# Mutating a nanobody against ribosomal protein uS8

The starting design was a nanobody (VHH) that had no reliably predicted resting place on its target, small ribosomal subunit protein uS8 from Synechocystis sp. Every structure and binding outcome described here was computed, and none was measured.

Target sequence: MASTDTISDMLTRIRNACAVRHSTTQVPTTKMTLSIAKVLKSEGFIEDYSETGEGINKMLVLTLKYKGKTRQPLINTLQRVSKPGLRVYSPSKKIPRVLGGIGIAIVSTSHGIMTDREARRQGIGGEILCYIW

Starting nanobody: EVQLVESGGGVVQPGRSLRLSCAASGFGVSDDSMHWVRQAPGKGLEWIGNIDSGGNTKYNPSLKSLVTISRDDSTNTLYLQMNSLRAEDTAIYYCARLVIGDDGLPTDYWGKGTLVTVSS

Predicted starting complex, target first:
Amino acid sequence: MASTDTISDMLTRIRNACAVRHSTTQVPTTKMTLSIAKVLKSEGFIEDYSETGEGINKMLVLTLKYKGKTRQPLINTLQRVSKPGLRVYSPSKKIPRVLGGIGIAIVSTSHGIMTDREARRQGIGGEILCYIW
Amino acid sequence: EVQLVESGGGVVQPGRSLRLSCAASGFGVSDDSMHWVRQAPGKGLEWIGNIDSGGNTKYNPSLKSLVTISRDDSTNTLYLQMNSLRAEDTAIYYCARLVIGDDGLPTDYWGKGTLVTVSS
Repeated sequence: MASTDTISDMLTRIRNACAVRHSTTQVPTTKMTLSIAKVLKSEGFIEDYSETGEGINKMLVLTLKYKGKTRQPLINTLQRVSKPGLRVYSPSKKIPRVLGGIGIAIVSTSHGIMTDREARRQGIGGEILCYIW
Repeated sequence: EVQLVESGGGVVQPGRSLRLSCAASGFGVSDDSMHWVRQAPGKGLEWIGNIDSGGNTKYNPSLKSLVTISRDDSTNTLYLQMNSLRAEDTAIYYCARLVIGDDGLPTDYWGKGTLVTVSS
């Protein structure tokens, strides 16, 4: 069964590309996918992102990171948390750390998409989009 | 009550191997993703790897050739095998349980850690 969840689609494309060790993957450009890509780059999970195409055909090209002789992906796990039909919200004081800070949660707040660390620092809560480690 | 107790730490010579154990109680060791994490003196936490409920393992790429994670459901114990130890492997080693609740939020449970010192 297919979902119209744009975030789940983005995470699936990244996961699949990492599994086969592709250098890049493309996702449709939206405000949400672009914001998530910015967080992934700033946190070091991807090398870079760029846009290609025009208008409704605009695509976001993500350059994936690998390490070691086996080219193991830097992204070990991508887990969708908040979904259509089961939204997950957390106040700032209850935003969880992922494995003591080893991983991150990507949080949608009134001030934009950011990490759990940044959301706690600003004292704002939001919707928990996904976990990454 | 959920408890995780690491053991098997101590002083070892460089080049030797060591197996750490994590005895679990209050839950089954195969119920959730189980992780090994270490912290060298004055450093941050470093993820070593995990074994998920299905038995699949993943490792920190920097450590992959040096470590093996396994578990024994009959004794409810998680293991970390470390080989070719070097001084930089000196650290407190923790086991951790990561549970994703029905509400989609994670909860980590951590042991107290066991100290491994690698020195001549």

Residues were numbered sequentially along each chain, without an antibody scheme. Each candidate was made from the running best, initially the starting design, and compared with it. All mutations were in the binder.

## Candidate 1: p.Lys58Gln + p.Leu105Tyr

Lys58 in CDR2 lost its positive charge, and Leu105 in CDR3 became aromatic. Without a settled pose, neither original residue had identifiable partners. The candidate scored about level with the running best and was set aside. Its placement remained uncertain too.

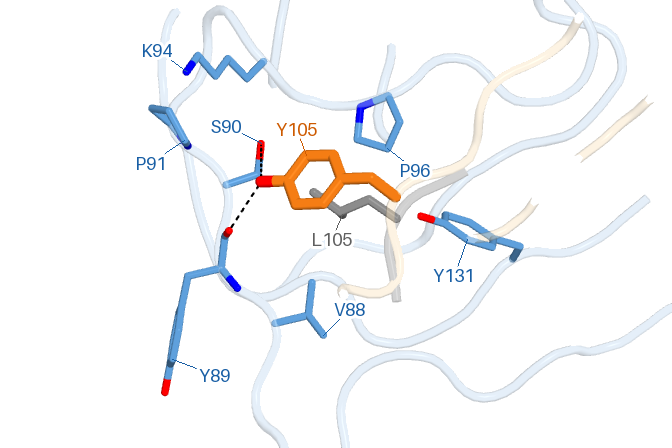
The p.Leu105Tyr site, with the old side chain gray, the new one orange, and target residues including Val88, Pro96 and Tyr131 blue. Dashes in these pictures mark polar contacts in a single prediction; the text counts only contacts that most of the models share.

## Candidate 2: p.Leu98Ile + p.Ile100Gln

In CDR3, Leu98 became its beta-branched isomer and Ile100 became a polar amide. Predicted affinity was essentially unchanged, and neither mutation was kept. No dependable interface emerged to show how either side chain sat.

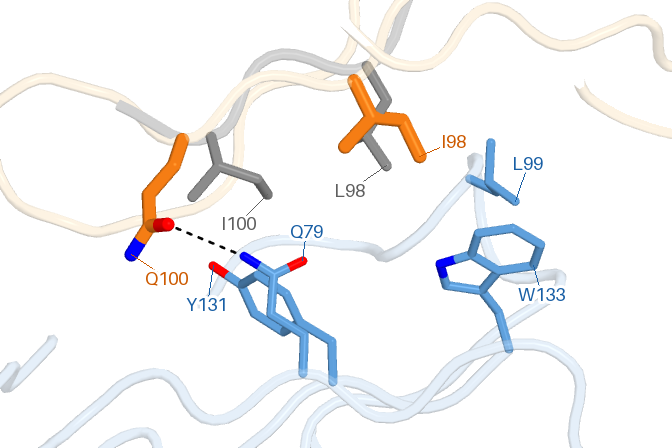
The mutations p.Leu98Ile + p.Ile100Gln, with target Gln79, Leu99, Tyr131 and Trp133.

## Candidate 3: p.Lys58Ser + p.Gly104Met

Lys58 shrank to serine, while Gly104 in CDR3 gained a long, flexible, nonpolar side chain. By the model, this candidate was about as likely to bind as the running best, which stayed in place. The nanobody still had no definite orientation.

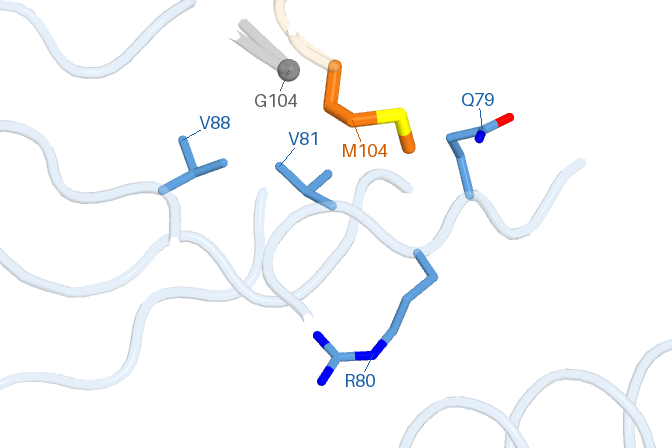
The p.Gly104Met site, with target Gln79, Arg80, Val81 and Val88.

## Candidate 4: p.Ile100Tyr + p.Gly104Trp

Two large aromatics replaced Ile100 and Gly104 in CDR3. The result was a predicted loss, and the pair was dropped. The added bulk may have restricted the loop's shape, although there was no trustworthy pose to check this against.

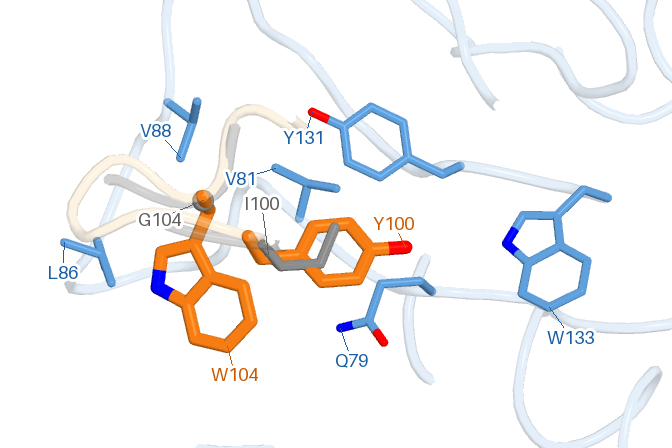
The mutations p.Ile100Tyr + p.Gly104Trp, with target residues including Val88, Tyr131 and Trp133.

## Candidate 5: p.Lys58Thr + p.Leu98Val

Lys58 in CDR2 and Leu98 in CDR3 both became shorter, beta-branched residues. The candidate probably scored below the running best and was not retained. With its placement unresolved, contacts offered no explanation.

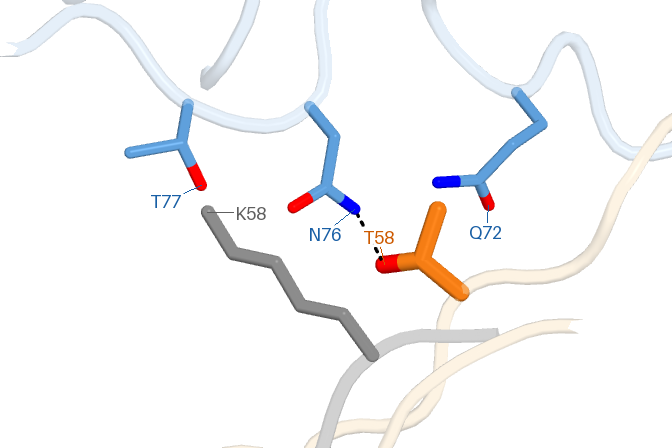
The p.Lys58Thr site, with target Gln72, Asn76 and Thr77.

## Candidate 6: p.His35Val + p.Lys58Ser

Valine replaced the imidazole-bearing His35 in CDR1, and serine again replaced Lys58. The pair was expected to reduce affinity and was discarded, still without a clear pose. Because Ser58 had appeared in a neutral pair, suspicion fell on the loss of histidine, but that mutation was never tested alone.

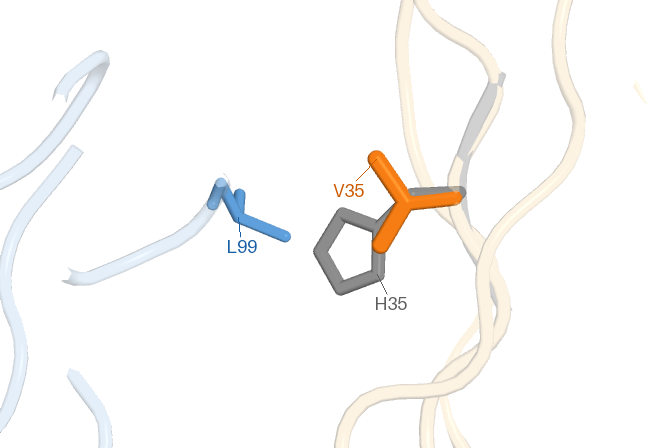
The p.His35Val site and target Leu99, with the old binder laid onto the new pose.

## Candidate 7: p.Tyr59Thr + p.Leu98Ile

Tyr59 in CDR2 lost its ring but kept a hydroxyl, and isoleucine was tried again in place of Leu98. Neither a gain nor a loss was predicted, so the running best stood. The binding geometry was again undetermined.

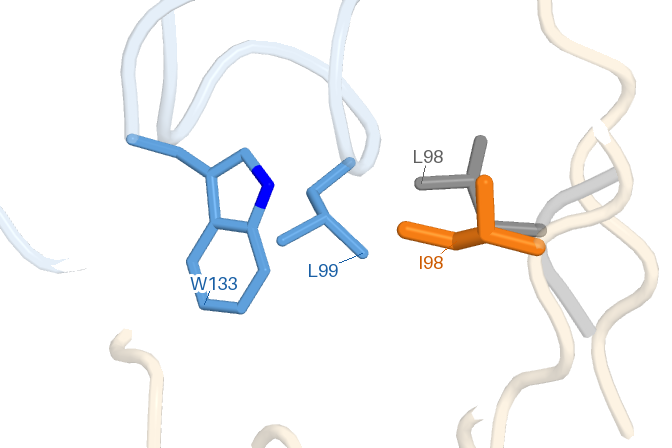
The p.Leu98Ile site, with target Leu99 and Trp133.

## Candidate 8: p.Lys58Leu + p.Gly104Tyr

Lys58 became hydrophobic, and Gly104 acquired a phenol ring. This candidate scored below the running best and was dropped. It had no reliable pose, but both pairs with an aromatic at binder position 104 had now lost ground, whereas the methionine pair had not. A rigid ring may have fitted poorly there, though the accompanying mutations could also have been responsible.

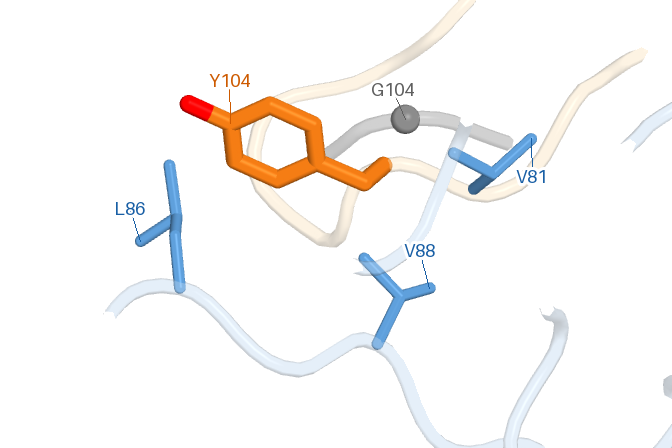
The p.Gly104Tyr site, with target Val81, Leu86 and Val88.

## Candidate 9: p.Lys58Thr + p.Asp108Trp

Two charges were removed, as Lys58 became threonine and Asp108 in CDR3 became tryptophan. The model made this candidate less likely to bind, leaving the starting design as the running best. No credible contacts were available to explain why.

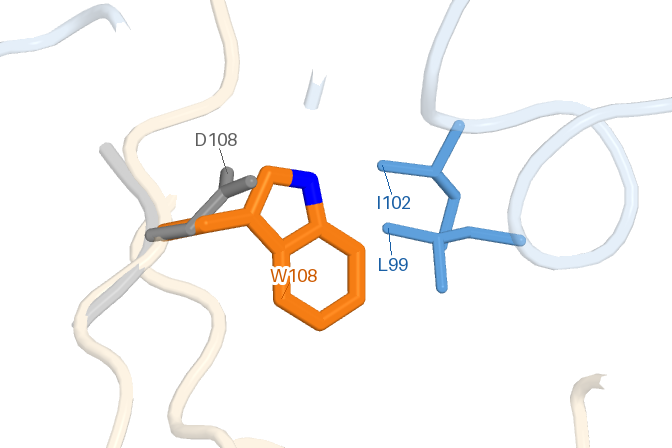
The p.Asp108Trp site and target Leu99 and Ile102, with the old binder superimposed on the new pose.

## Candidate 10: p.Pro106Leu + p.Asp108Glu

In CDR3, Pro106 became leucine and Asp108 grew by one methylene. Neither had assignable contacts beforehand. The outcome was a large predicted gain, and this became the running best.

The nanobody now had a well-defined pose. Its Leu106 lay against target Pro96, Val98 and Tyr131 and made a backbone hydrogen bond to that tyrosine. Its Glu108 rested on target Val98 and Leu99 and hydrogen-bonded to the backbone of Leu99 and Gly100.

Leucine plausibly suited this nonpolar patch. Replacing proline also freed the backbone and restored an amide hydrogen, while glutamate could reach farther than aspartate. Either mutation, or both, could have driven the gain.

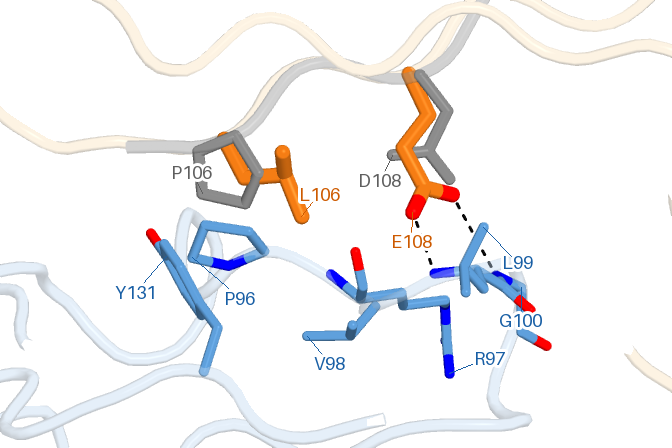
The mutations p.Pro106Leu + p.Asp108Glu, with target Pro96 through Gly100 and Tyr131.

## Candidate 11: p.Leu106Val + p.Glu108Pro

Valine replaced Leu106, which had touched target Pro96, Val98 and Tyr131. Proline replaced Glu108, which had bonded to the target backbone at Leu99 and Gly100. The candidate scored far below the running best and was rejected.

The defined pose disappeared. Valine may have been too short for the patch, and proline could not reproduce glutamate's hydrogen bonds and may have distorted the loop.

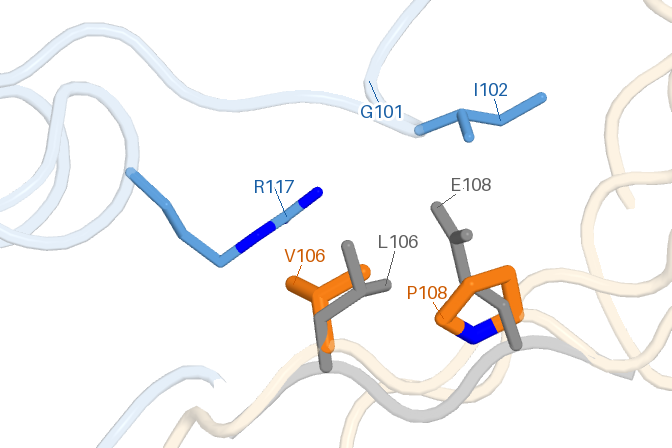
The mutations p.Leu106Val + p.Glu108Pro and target Gly101, Ile102 and Arg117, with the old binder laid onto the new pose.

## Candidate 12: p.Ser33Asp + p.Val99Thr

Ser33 in CDR1 became acidic, and Val99 in CDR3 became a polar residue of similar shape. Neither had consistently touched the target. Predicted affinity stayed about the same, and the pair was not kept.

Asp33 only grazed target Trp133, and Thr99 found no regular partner. Elsewhere, binder Asp103 gained a salt bridge to target Lys94, and binder Leu105 met target Ser90. Binder Ser62 and Lys64 lost hydrogen bonds to target Lys67 and Gln72, respectively, while Lys64 was no longer near the like-charged target Arg21. These shifts may have roughly cancelled.

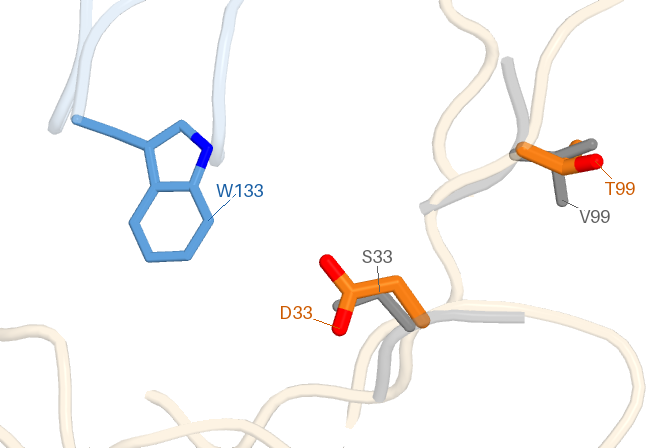
The mutations p.Ser33Asp + p.Val99Thr, with target Trp133.

## Candidate 13: p.Ser33Asn + p.Leu98Met

Ser33, still without a steady partner, became asparagine. Leu98, which had sat against target Leu99 and Trp133, became methionine. The pair was expected to enhance affinity and was carried forward.

Met98 kept the same partners, and Asn33 merely brushed target Trp133, so the local contacts explained little. Flexible methionine may have fitted more comfortably. Binder Lys64 also left the vicinity of target Arg21, but that had happened in candidate 12 without a net gain.

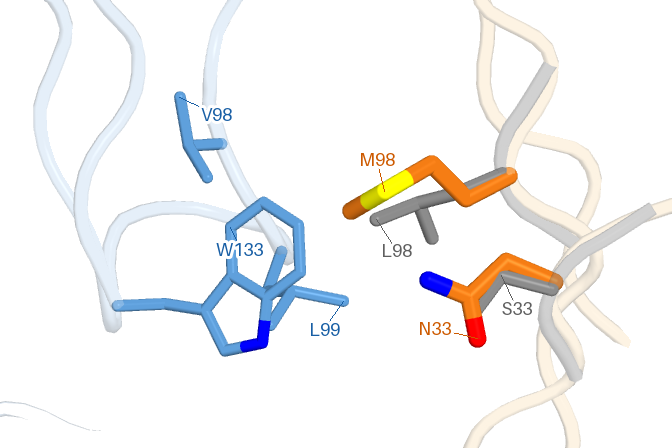
The mutations p.Ser33Asn + p.Leu98Met, with target Val98, Leu99 and Trp133.

## Candidate 14: p.Met98Tyr + p.Glu108Met

Tyrosine replaced Met98, the neighbour of target Leu99 and Trp133. Methionine replaced Glu108, which had touched target Val98 and Leu99 and bonded to the nearby backbone. The candidate scored above the running best and took its place.

Tyr98 lay against target Gln79, Leu99 and Trp133, hydrogen-bonding to Gln79 and Trp133. Met108 retained only the contact with target Leu99. Binder Asn50 now met target Trp133, and the backbone of binder Tyr59 bonded to target Gln72. In exchange, binder Trp47 and Lys64 lost their packing with target Leu99 and Gln72, respectively, and binder Lys58 lost a hydrogen bond to target Thr77.

Tyrosine's ring and hydroxyl probably suited this mixed nonpolar and polar surface, although its contribution was not isolated. Glutamate's hydrogen bonds were evidently dispensable in this combination.

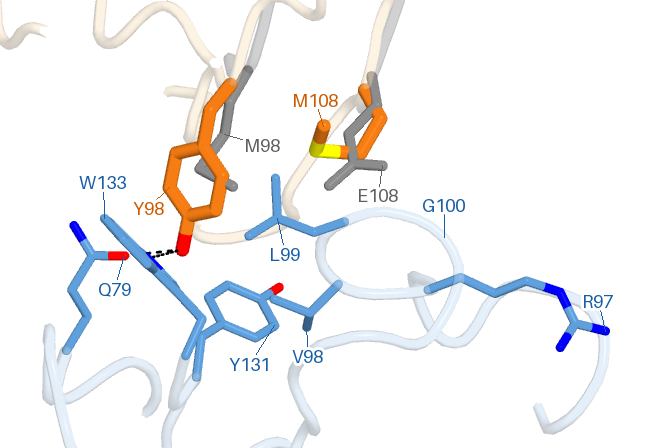
The mutations p.Met98Tyr + p.Glu108Met, with target residues including Gln79, Leu99, Gly100 and Trp133.

## Candidate 15: p.Tyr98His + p.Leu106Glu

Histidine replaced Tyr98, which had bonded to target Gln79 and Trp133. Glutamate replaced Leu106, which had covered target Pro96, Val98 and Tyr131. A large predicted loss followed, and both mutations were discarded.

The nanobody could no longer be placed with confidence. Burying a carboxylate on a nonpolar patch would be costly, and the smaller histidine may have fallen short of tyrosine's partners. The two effects could not be separated.

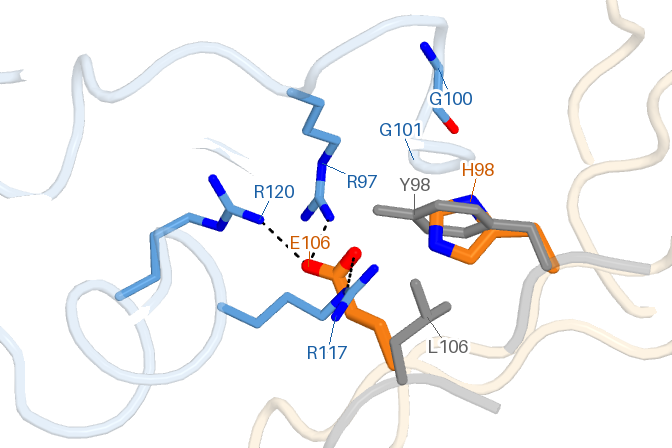
The mutations p.Tyr98His + p.Leu106Glu and target residues including Arg97, Arg117 and Arg120, with the old binder overlaid on the new pose.

## The resulting design: p.Ser33Asn + p.Leu98Tyr + p.Pro106Leu + p.Asp108Met

Candidate 14 was the overall best. It scored far above the starting design and had a confidently predicted interface.

Final sequence: EVQLVESGGGVVQPGRSLRLSCAASGFGVSDDNMHWVRQAPGKGLEWIGNIDSGGNTKYNPSLKSLVTISRDDSTNTLYLQMNSLRAEDTAIYYCARYVIGDDGLLTMYWGKGTLVTVSS

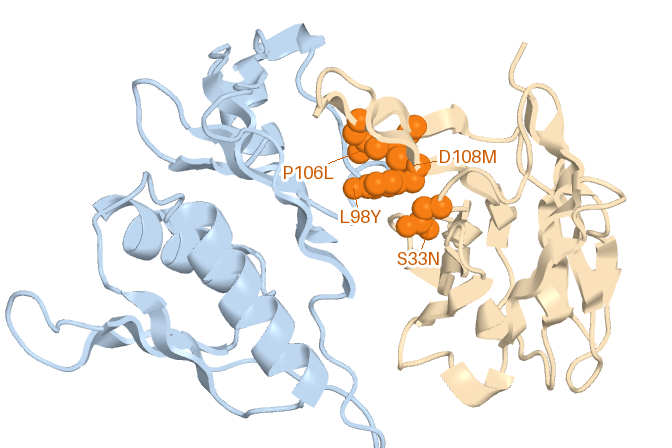
The whole final complex, with the target pale blue, the binder pale orange, and side chains that differ from the start as orange spheres.

## What the predictions favored

The predictions favored a CDR3 covering the target's Pro96 to Leu99 loop and its strand residues Tyr131 and Trp133. The preferred binder combination was leucine at 106 for nonpolar packing and a backbone hydrogen bond, tyrosine at 98 for both packing and polar contacts, and a long, flexible side chain at 108 against target Leu99. Binder Ile100 and the backbone of Gly104 also engaged target Tyr131, while binder Leu105 touched target Val88 and Pro96.

Unchanged binder residues outside CDR3 completed the interface. His35, Val37, Leu45, Trp47, Asn50 and Trp110 together covered target Leu99, Ile102 and Trp133, and binder Lys58, Tyr59 and Ser62 supplied hydrogen bonds.

The predictions disfavored designs with proline, valine or glutamate at binder position 106, proline or tryptophan at 108, histidine at 98, an aromatic at 104, or valine at 35. Each of these cautions came from paired mutations, so none was established for a single residue alone.